Substitutions in a nanobody designed against an HTH gntR-type domain-containing protein

The target is an HTH gntR-type domain-containing protein, possibly just one domain of it: MNIIISNSSQDPIYVQIRKQLSQLILNGGLKGGDQLPSIRSLAKELQISVITTKRAYEELEKEGYIETVAGKGTYVSRKNNELLKEQRLRLLESKVEELVNESKVLQLSLEDLQQMIACLYKGE

The starting nanobody, numbered sequentially like the target: EVQLLESGGGLVQPGGSLRLSCAASGRTDIIRVRGWFRQAPGKGREFVATIGRLLGRTYYGDSVKGRFTISRDNSKNTAYLQMNSLRAEDTAVYYCAAAEGYEVVDGREEDYAYWGQGTQVTVSS

In silico complex, binder last:
Amino acid sequence: MNIIISNSSQDPIYVQIRKQLSQLILNGGLKGGDQLPSIRSLAKELQISVITTKRAYEELEKEGYIETVAGKGTYVSRKNNELLKEQRLRLLESKVEELVNESKVLQLSLEDLQQMIACLYKGE
Amino acid sequence: EVQLLESGGGLVQPGGSLRLSCAASGRTDIIRVRGWFRQAPGKGREFVATIGRLLGRTYYGDSVKGRFTISRDNSKNTAYLQMNSLRAEDTAVYYCAAAEGYEVVDGREEDYAYWGQGTQVTVSS
């Protein structure tokens, strides 16, 4: 498994792990049913804390990329990558609804929301 | 509550086309996903397609991908299933379903809170 941790990255280490593993799963570098290293084994291999590695696995499992089978270990989910991508996009719709509802409570206009989104997309 | 009413079922020859409609009424503001399922005689309900509320992204069961198209008209609170290149194995009762959860994509029956009564589609020569 080719996970590379950078101490100069802006991302926390657990985010770096999550991104690299999810990308491998989405591009087919890890296939459904493949067994992942245990949390302790991966932490040892990468020379990082067990807590950091556990955080990464918990987030990947929450997002549907991996599954833990009691007594057996952690495995790449057998769901296809198209399904996982669509699940994440549907969850994004939920976040947009929350944003719009709160904005209406605060009496922000559609133009205000558009400005906030445009600013963030531009990286400002 | 939410009520769903399917229409457009019928008898069609193999290779033909049919368009199903599903009108929603009542508390339609709580519907975040529309879906279609089908049930052939002696079988369980099979997932056919879903469509999301905001972006209108679609997802299809493998047996119908490329032949069926789900769509919607939010102004009419109606979802549609365009069925092309119909085959004998498409014969089933087709059910419209609606879910309140945004994350429902591949759609197990238990994820959908609202169901229509179904419309029969029969593909026969």

All structures and binding effects here come from computer modelling, not from measurement.

Round 1 changes the nanobody's T to I at position 50 and Y to F at position 59, both in CDR2. Computed binding goes down. In the starting design, T50 hydrogen-bonds to target R90 and Y59 rests against target E82 and L83. Each substitution removes a hydroxyl, and isoleucine cannot make that side-chain hydrogen bond, which may be part of the cost. The variant has no reliable pose to check this against, and the starting design remains the current lead.

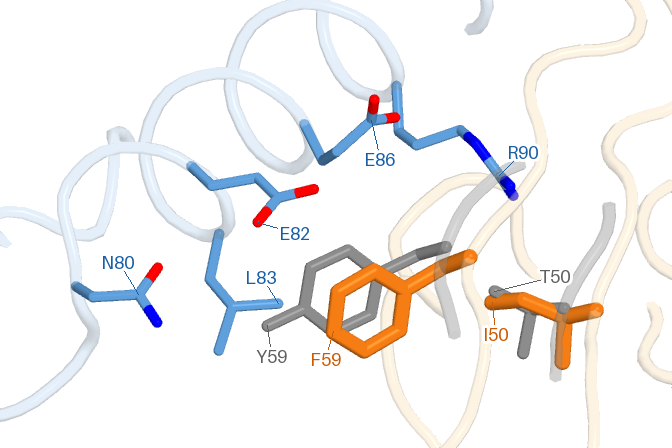
T to I at position 50 and Y to F at position 59 near target E82, L83 and R90, with old side chains gray, new ones orange and target residues blue. The close-ups each come from a single predicted structure, whose polar contacts are dashed; the description keeps to bonds found in a majority of the models.

Round 2 tries R to K at position 32 in CDR1 and L to S at position 54 in CDR2. This variant is less likely to bind, by the model, which cannot place it with confidence. R32 forms a salt bridge with target E97, while L54 lies against target E93 and V96. Lysine keeps the charge with less reach, and serine gives up most of leucine's nonpolar surface, so either could be responsible.

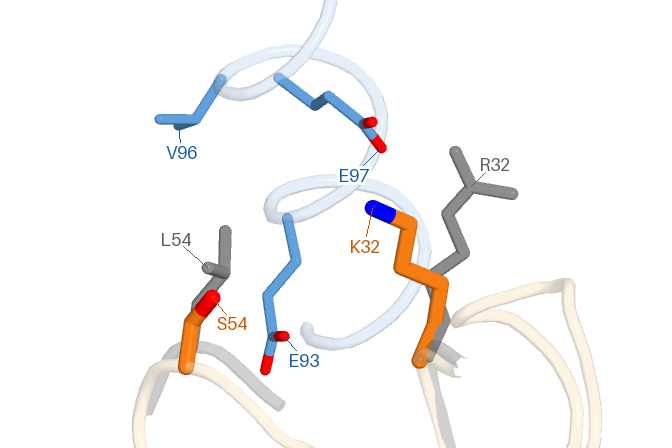
R to K at position 32 and L to S at position 54, overlaid on the earlier pose beside target E93, V96 and E97.

In round 3, the substitutions are V to E at position 33 in CDR1 and R to K at position 108 in CDR3. The result is a predicted gain. V33 only grazed target R90, whereas E33 lies against it and forms a salt bridge. R108 had no stable partner, but K108 pairs with target E63, despite sitting near the like charge of target R18. Elsewhere, binder V104 loses its backbone hydrogen bond to R90. Better charge pairing is the likely benefit, though the two substitutions cannot be separated. Both carry forward into the current lead.

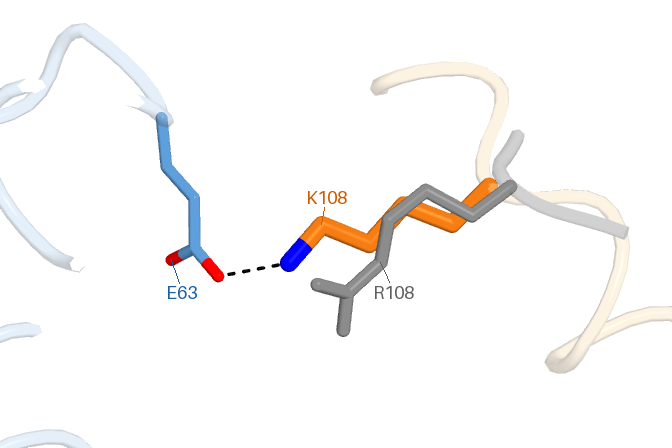
R to K at position 108 beside target E63, with the old binder overlaid on the new pose.

Round 4 combines E to D at position 33, G to N at position 52 and L to D at position 54. Predicted binding is much weaker, and no dependable pose emerges. Aspartate may be too short to preserve E33's salt bridge with target R90. At 54 it puts a negative charge where leucine touched target E93, and asparagine adds bulk at a glycine lying close to both target residues.

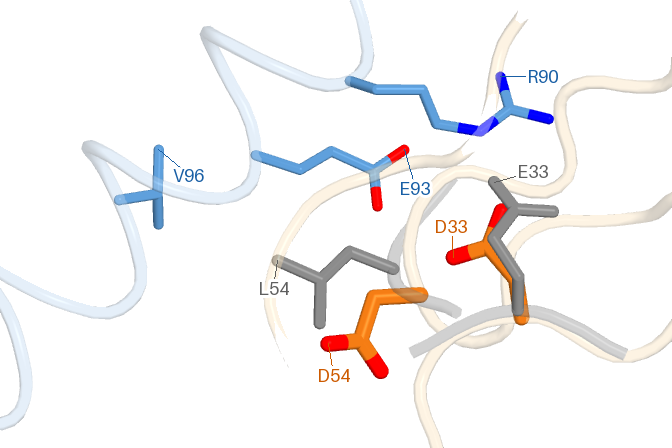
E to D at position 33 and L to D at position 54, overlaid on the earlier pose near target R90, E93 and V96.

Round 5 takes G to R at position 52 and L to G at position 54. The predicted loss is large, with the binder's placement left uncertain. Arginine could in principle pair with target E93, but it also brings a long, positive side chain close to target R90. Meanwhile, glycine at 54 has no side chain to cover E93.

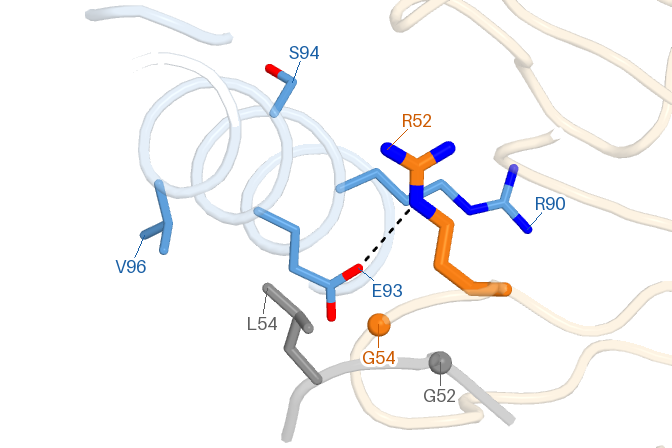
G to R at position 52 and L to G at position 54, with target R90, E93, S94 and V96.

Round 6 makes R to N at position 32, I to E at position 51 and G to R at position 52. Computed binding drops sharply, and the model settles on no pose. Neutral asparagine cannot replace the salt bridge to target E97, and I51, which only brushes target R90, may matter more for the nanobody's own fold. Arginine at 52 has now fared badly with L54 kept as well as replaced, which casts suspicion on it.

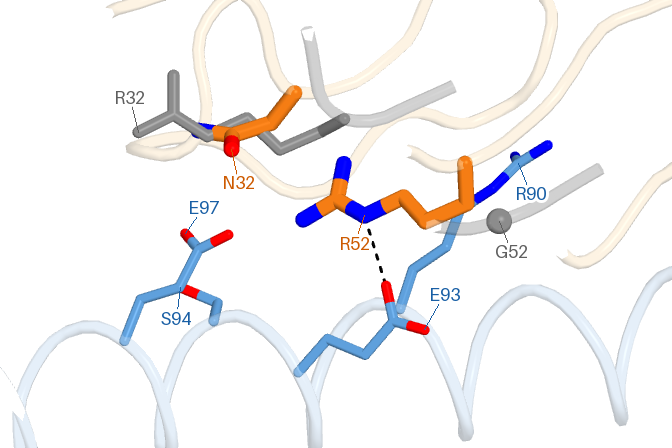
R to N at position 32 and G to R at position 52, near target R90, E93 and E97.

Round 7 alters CDR3 with A to G at position 99, V to S at position 105 and D to F at position 106. The set is expected to enhance affinity greatly. Previously, V105 covered target E86, Q87 and R90, while D106 touched only target L83. Now F106 spans that whole helical patch, and S105 hydrogen-bonds to target R18. An aromatic ring plausibly suits the leucine and the nonpolar stems of its neighbours better than a carboxylate does.

Binder V104 also gains a backbone hydrogen bond to target Q87, and binder D111 a salt bridge to R18, although binder E110 comes near the like charge of target E59. Position 99 makes no lasting contact either way. The credit belongs to the set, which joins the current lead.

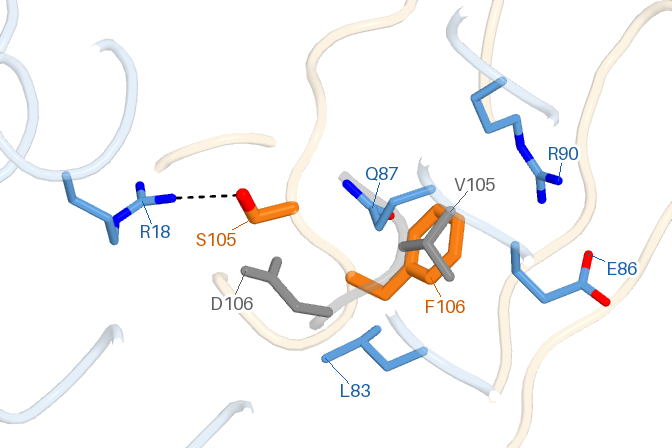
V to S at position 105 and D to F at position 106 with target R18, L83, E86, Q87 and R90, the old binder overlaid on the new pose.

Round 8 brings R to W at position 53 in CDR2 and E to P at position 109 in CDR3. Predicted binding is stronger. The contacts do not explain why: R53 hardly reached target E93, neither new residue touches the target consistently, and binder L54 and L55 lose backbone hydrogen bonds to E93. Proline might stiffen CDR3, but that is a guess. Both substitutions enter the current lead.

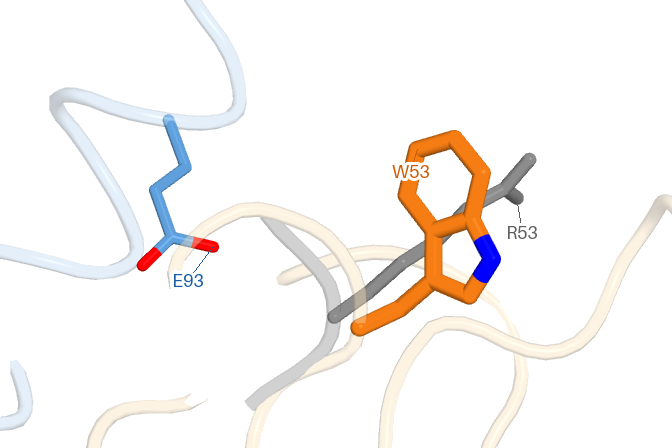
R to W at position 53, shown with target E93.

Round 9 pairs R to H at position 32 with F to W at position 106. By the model, this design is far less likely to bind, and its pose is unresolved. Histidine is shorter than arginine and mostly neutral, so it is a poor salt-bridge partner for target E97. Tryptophan may also be too large for the place F106 occupies against target L83, E86, Q87 and R90.

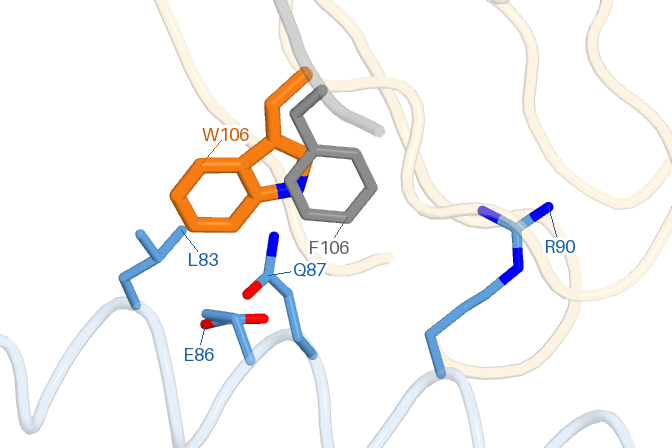
F to W at position 106, with target L83, E86, Q87 and R90.

Round 10 tests G to E at position 52 and L to N at position 54. Computed binding falls steeply, with no trustworthy pose. Glutamate might seem a match for nearby target R90, yet it does no better than the neutral and positive replacements at 52. That suggests a lack of room, although losing L54's nonpolar contact with target E93 could also explain it.

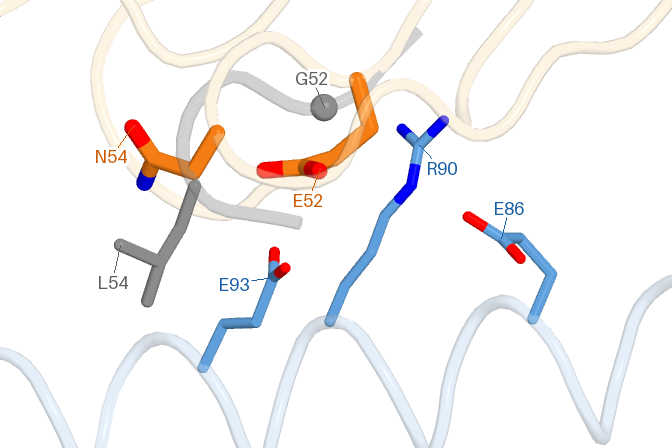
G to E at position 52 and L to N at position 54, near target E86, R90 and E93.

Round 11 has I to F at position 51 and K to R at position 108. Together they are expected to reduce affinity substantially. F51 skims target R90 just as isoleucine did. In the current lead, K108 bridges to both target E59 and E63, but R108 keeps only E63 and sits close to the positive charge of target R18. Binder S105 and F106 also lose their hydrogen bonds, to target R18 and Q87 respectively. Lysine seems the better fit here, though F51 may contribute to the loss.

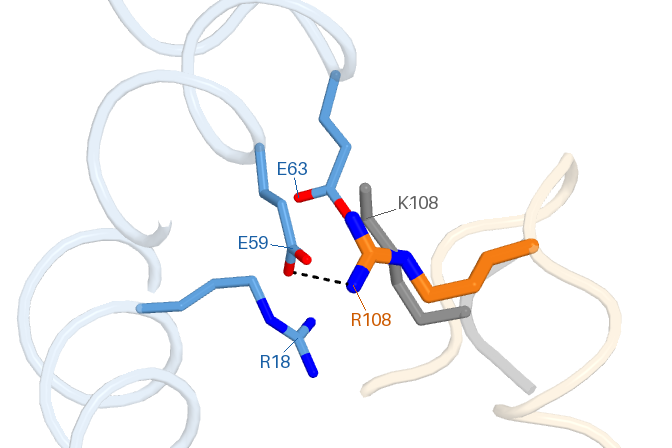
K to R at position 108, among target R18, E59 and E63.

Round 12 introduces R to K at position 32, L to Y at position 55 and T to D at position 58. A large predicted loss follows, and the model is unsure where the binder sits. Beyond shortening the side chain that reaches target E97, this puts a bulky ring where L55 meets target E93. It also places an acid near target E86, where repulsion is plausible.

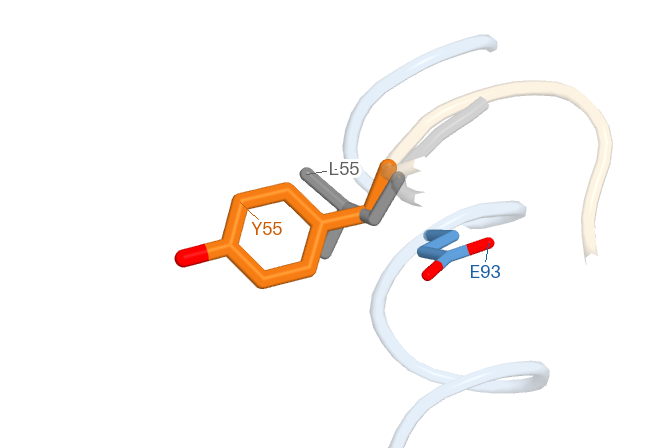
L to Y at position 55, beside target E93.

Round 13 changes T to D at position 50 and R to K at position 57. Predicted binding is far weaker, without a convincing pose. By now T50 is only at the fringe of target R90, and a charge there may be hard to accommodate. R57 forms a salt bridge with target E86, lies against L89 and shares a backbone hydrogen bond with R90. Lysine's single amino group may not support that arrangement.

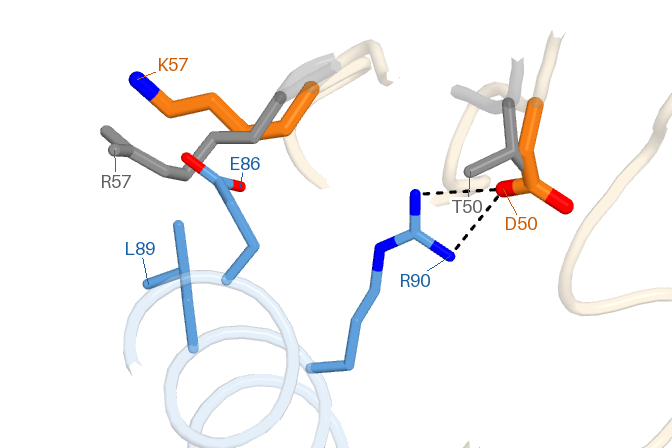
T to D at position 50 and R to K at position 57, with target E86, L89 and R90.

Round 14 combines R to K at position 32, Y to N at position 102 and F to Y at position 106. Computed binding goes down a long way, and no clear pose is found. Y102 in CDR3 lies across target R90, E93, S94 and E97 and hydrogen-bonds to E97, a span asparagine is unlikely to cover. With the recurring lysine at 32 also present, the added hydroxyl at 106 cannot be judged separately.

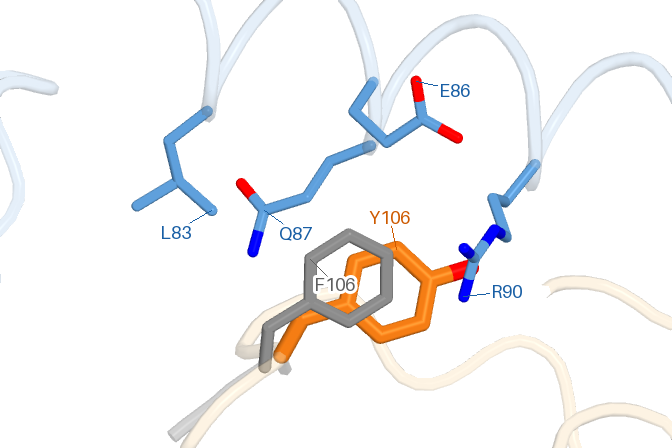
F to Y at position 106, with target L83, E86, Q87 and R90.

Round 15 tries G to Y at position 52 and S to R at position 105. The model finds this variant much less likely to bind and cannot position it reliably. Tyrosine fits the suspected crowding at 52. At 105, a small hydrogen-bond partner for target R18 becomes a long side chain that would probably repel it.

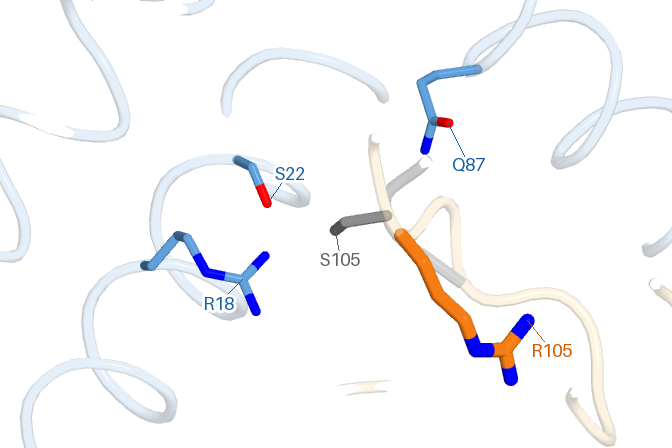
S to R at position 105, overlaid on the earlier pose near target R18, S22 and Q87.

Round 16 makes L to V at position 54, T to V at position 58 and Y to S at position 59. The predicted loss is large. V54 still lies against target E93, and position 58 remains marginal, but S59 no longer reaches target E82 and L83. Binder F106 also loses its backbone hydrogen bond to target Q87. Removing the ring at 59 looks like the main cost.

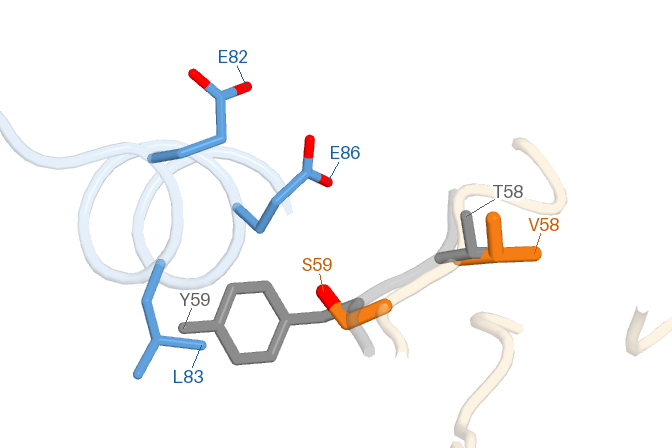
T to V at position 58 and Y to S at position 59, with target E82, L83 and E86.

Round 17 takes L to I at position 55, Y to L at position 102 and D to N at position 111. These are expected to reduce affinity markedly. I55 only brushes target E93, L102 gives up tyrosine's broad contact and its hydrogen bond to target E97, and neutral N111 loses the salt bridge to target R18. Binder S105 and K108 also let go of R18. New contacts, such as binder W53 against E97, apparently do not compensate.

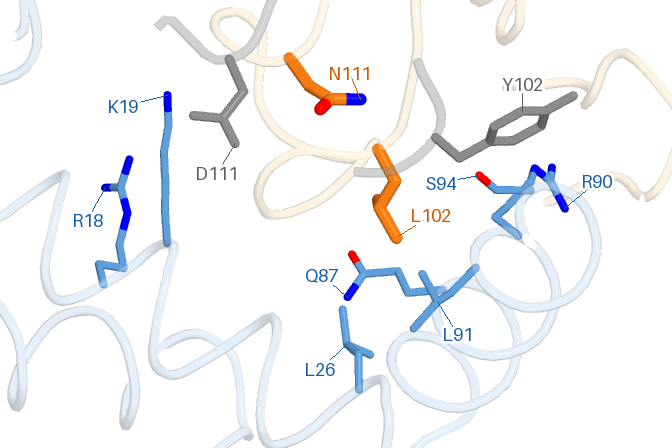
Y to L at position 102 and D to N at position 111, with target R18, Q87, R90 and S94.

The best design overall comes from round 8 and carries the substitutions of rounds 3, 7 and 8. It has a confidently modelled interface and much stronger predicted binding than the start.

Its sequence is: EVQLLESGGGLVQPGGSLRLSCAASGRTDIIRERGWFRQAPGKGREFVATIGWLLGRTYYGDSVKGRFTISRDNSKNTAYLQMNSLRAEDTAVYYCAAGEGYEVSFGKPEDYAYWGQGTQVTVSS

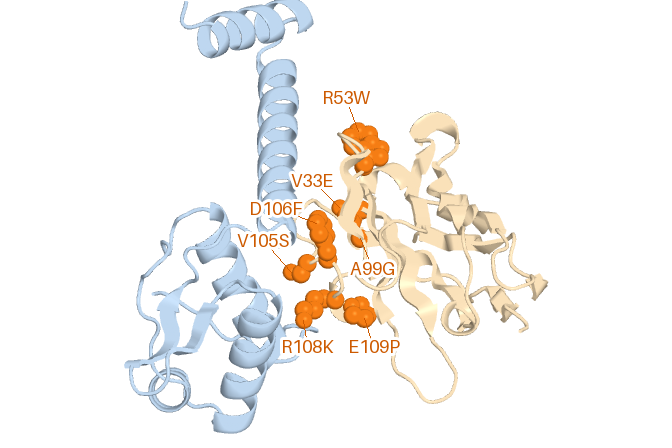
The final complex, with the target pale blue, the binder pale orange and side chains that differ from the start as orange spheres.

For this target, the predictions favor a binder that matches the charges along the helical face from E82 to E97 and covers it with aromatic rings. On the binder, that means R32 for target E97, E33 for R90, R57 for E86 and framework K65 for E82. Binder Y59, Y102 and F106 supply the rings, with leucines at 54 and 55 against target E93. In the neighbouring patch, the predictions favor a small polar S105 and acidic E110 and D111 around target R18, plus K108 between target E59 and E63.

They argue against adding a side chain at binder position 52, shrinking the rings, making 54 polar, or putting a positive charge at 105. Even swaps between arginine and lysine deserve caution. Since every round changed several residues together, these preferences are inferences from combinations.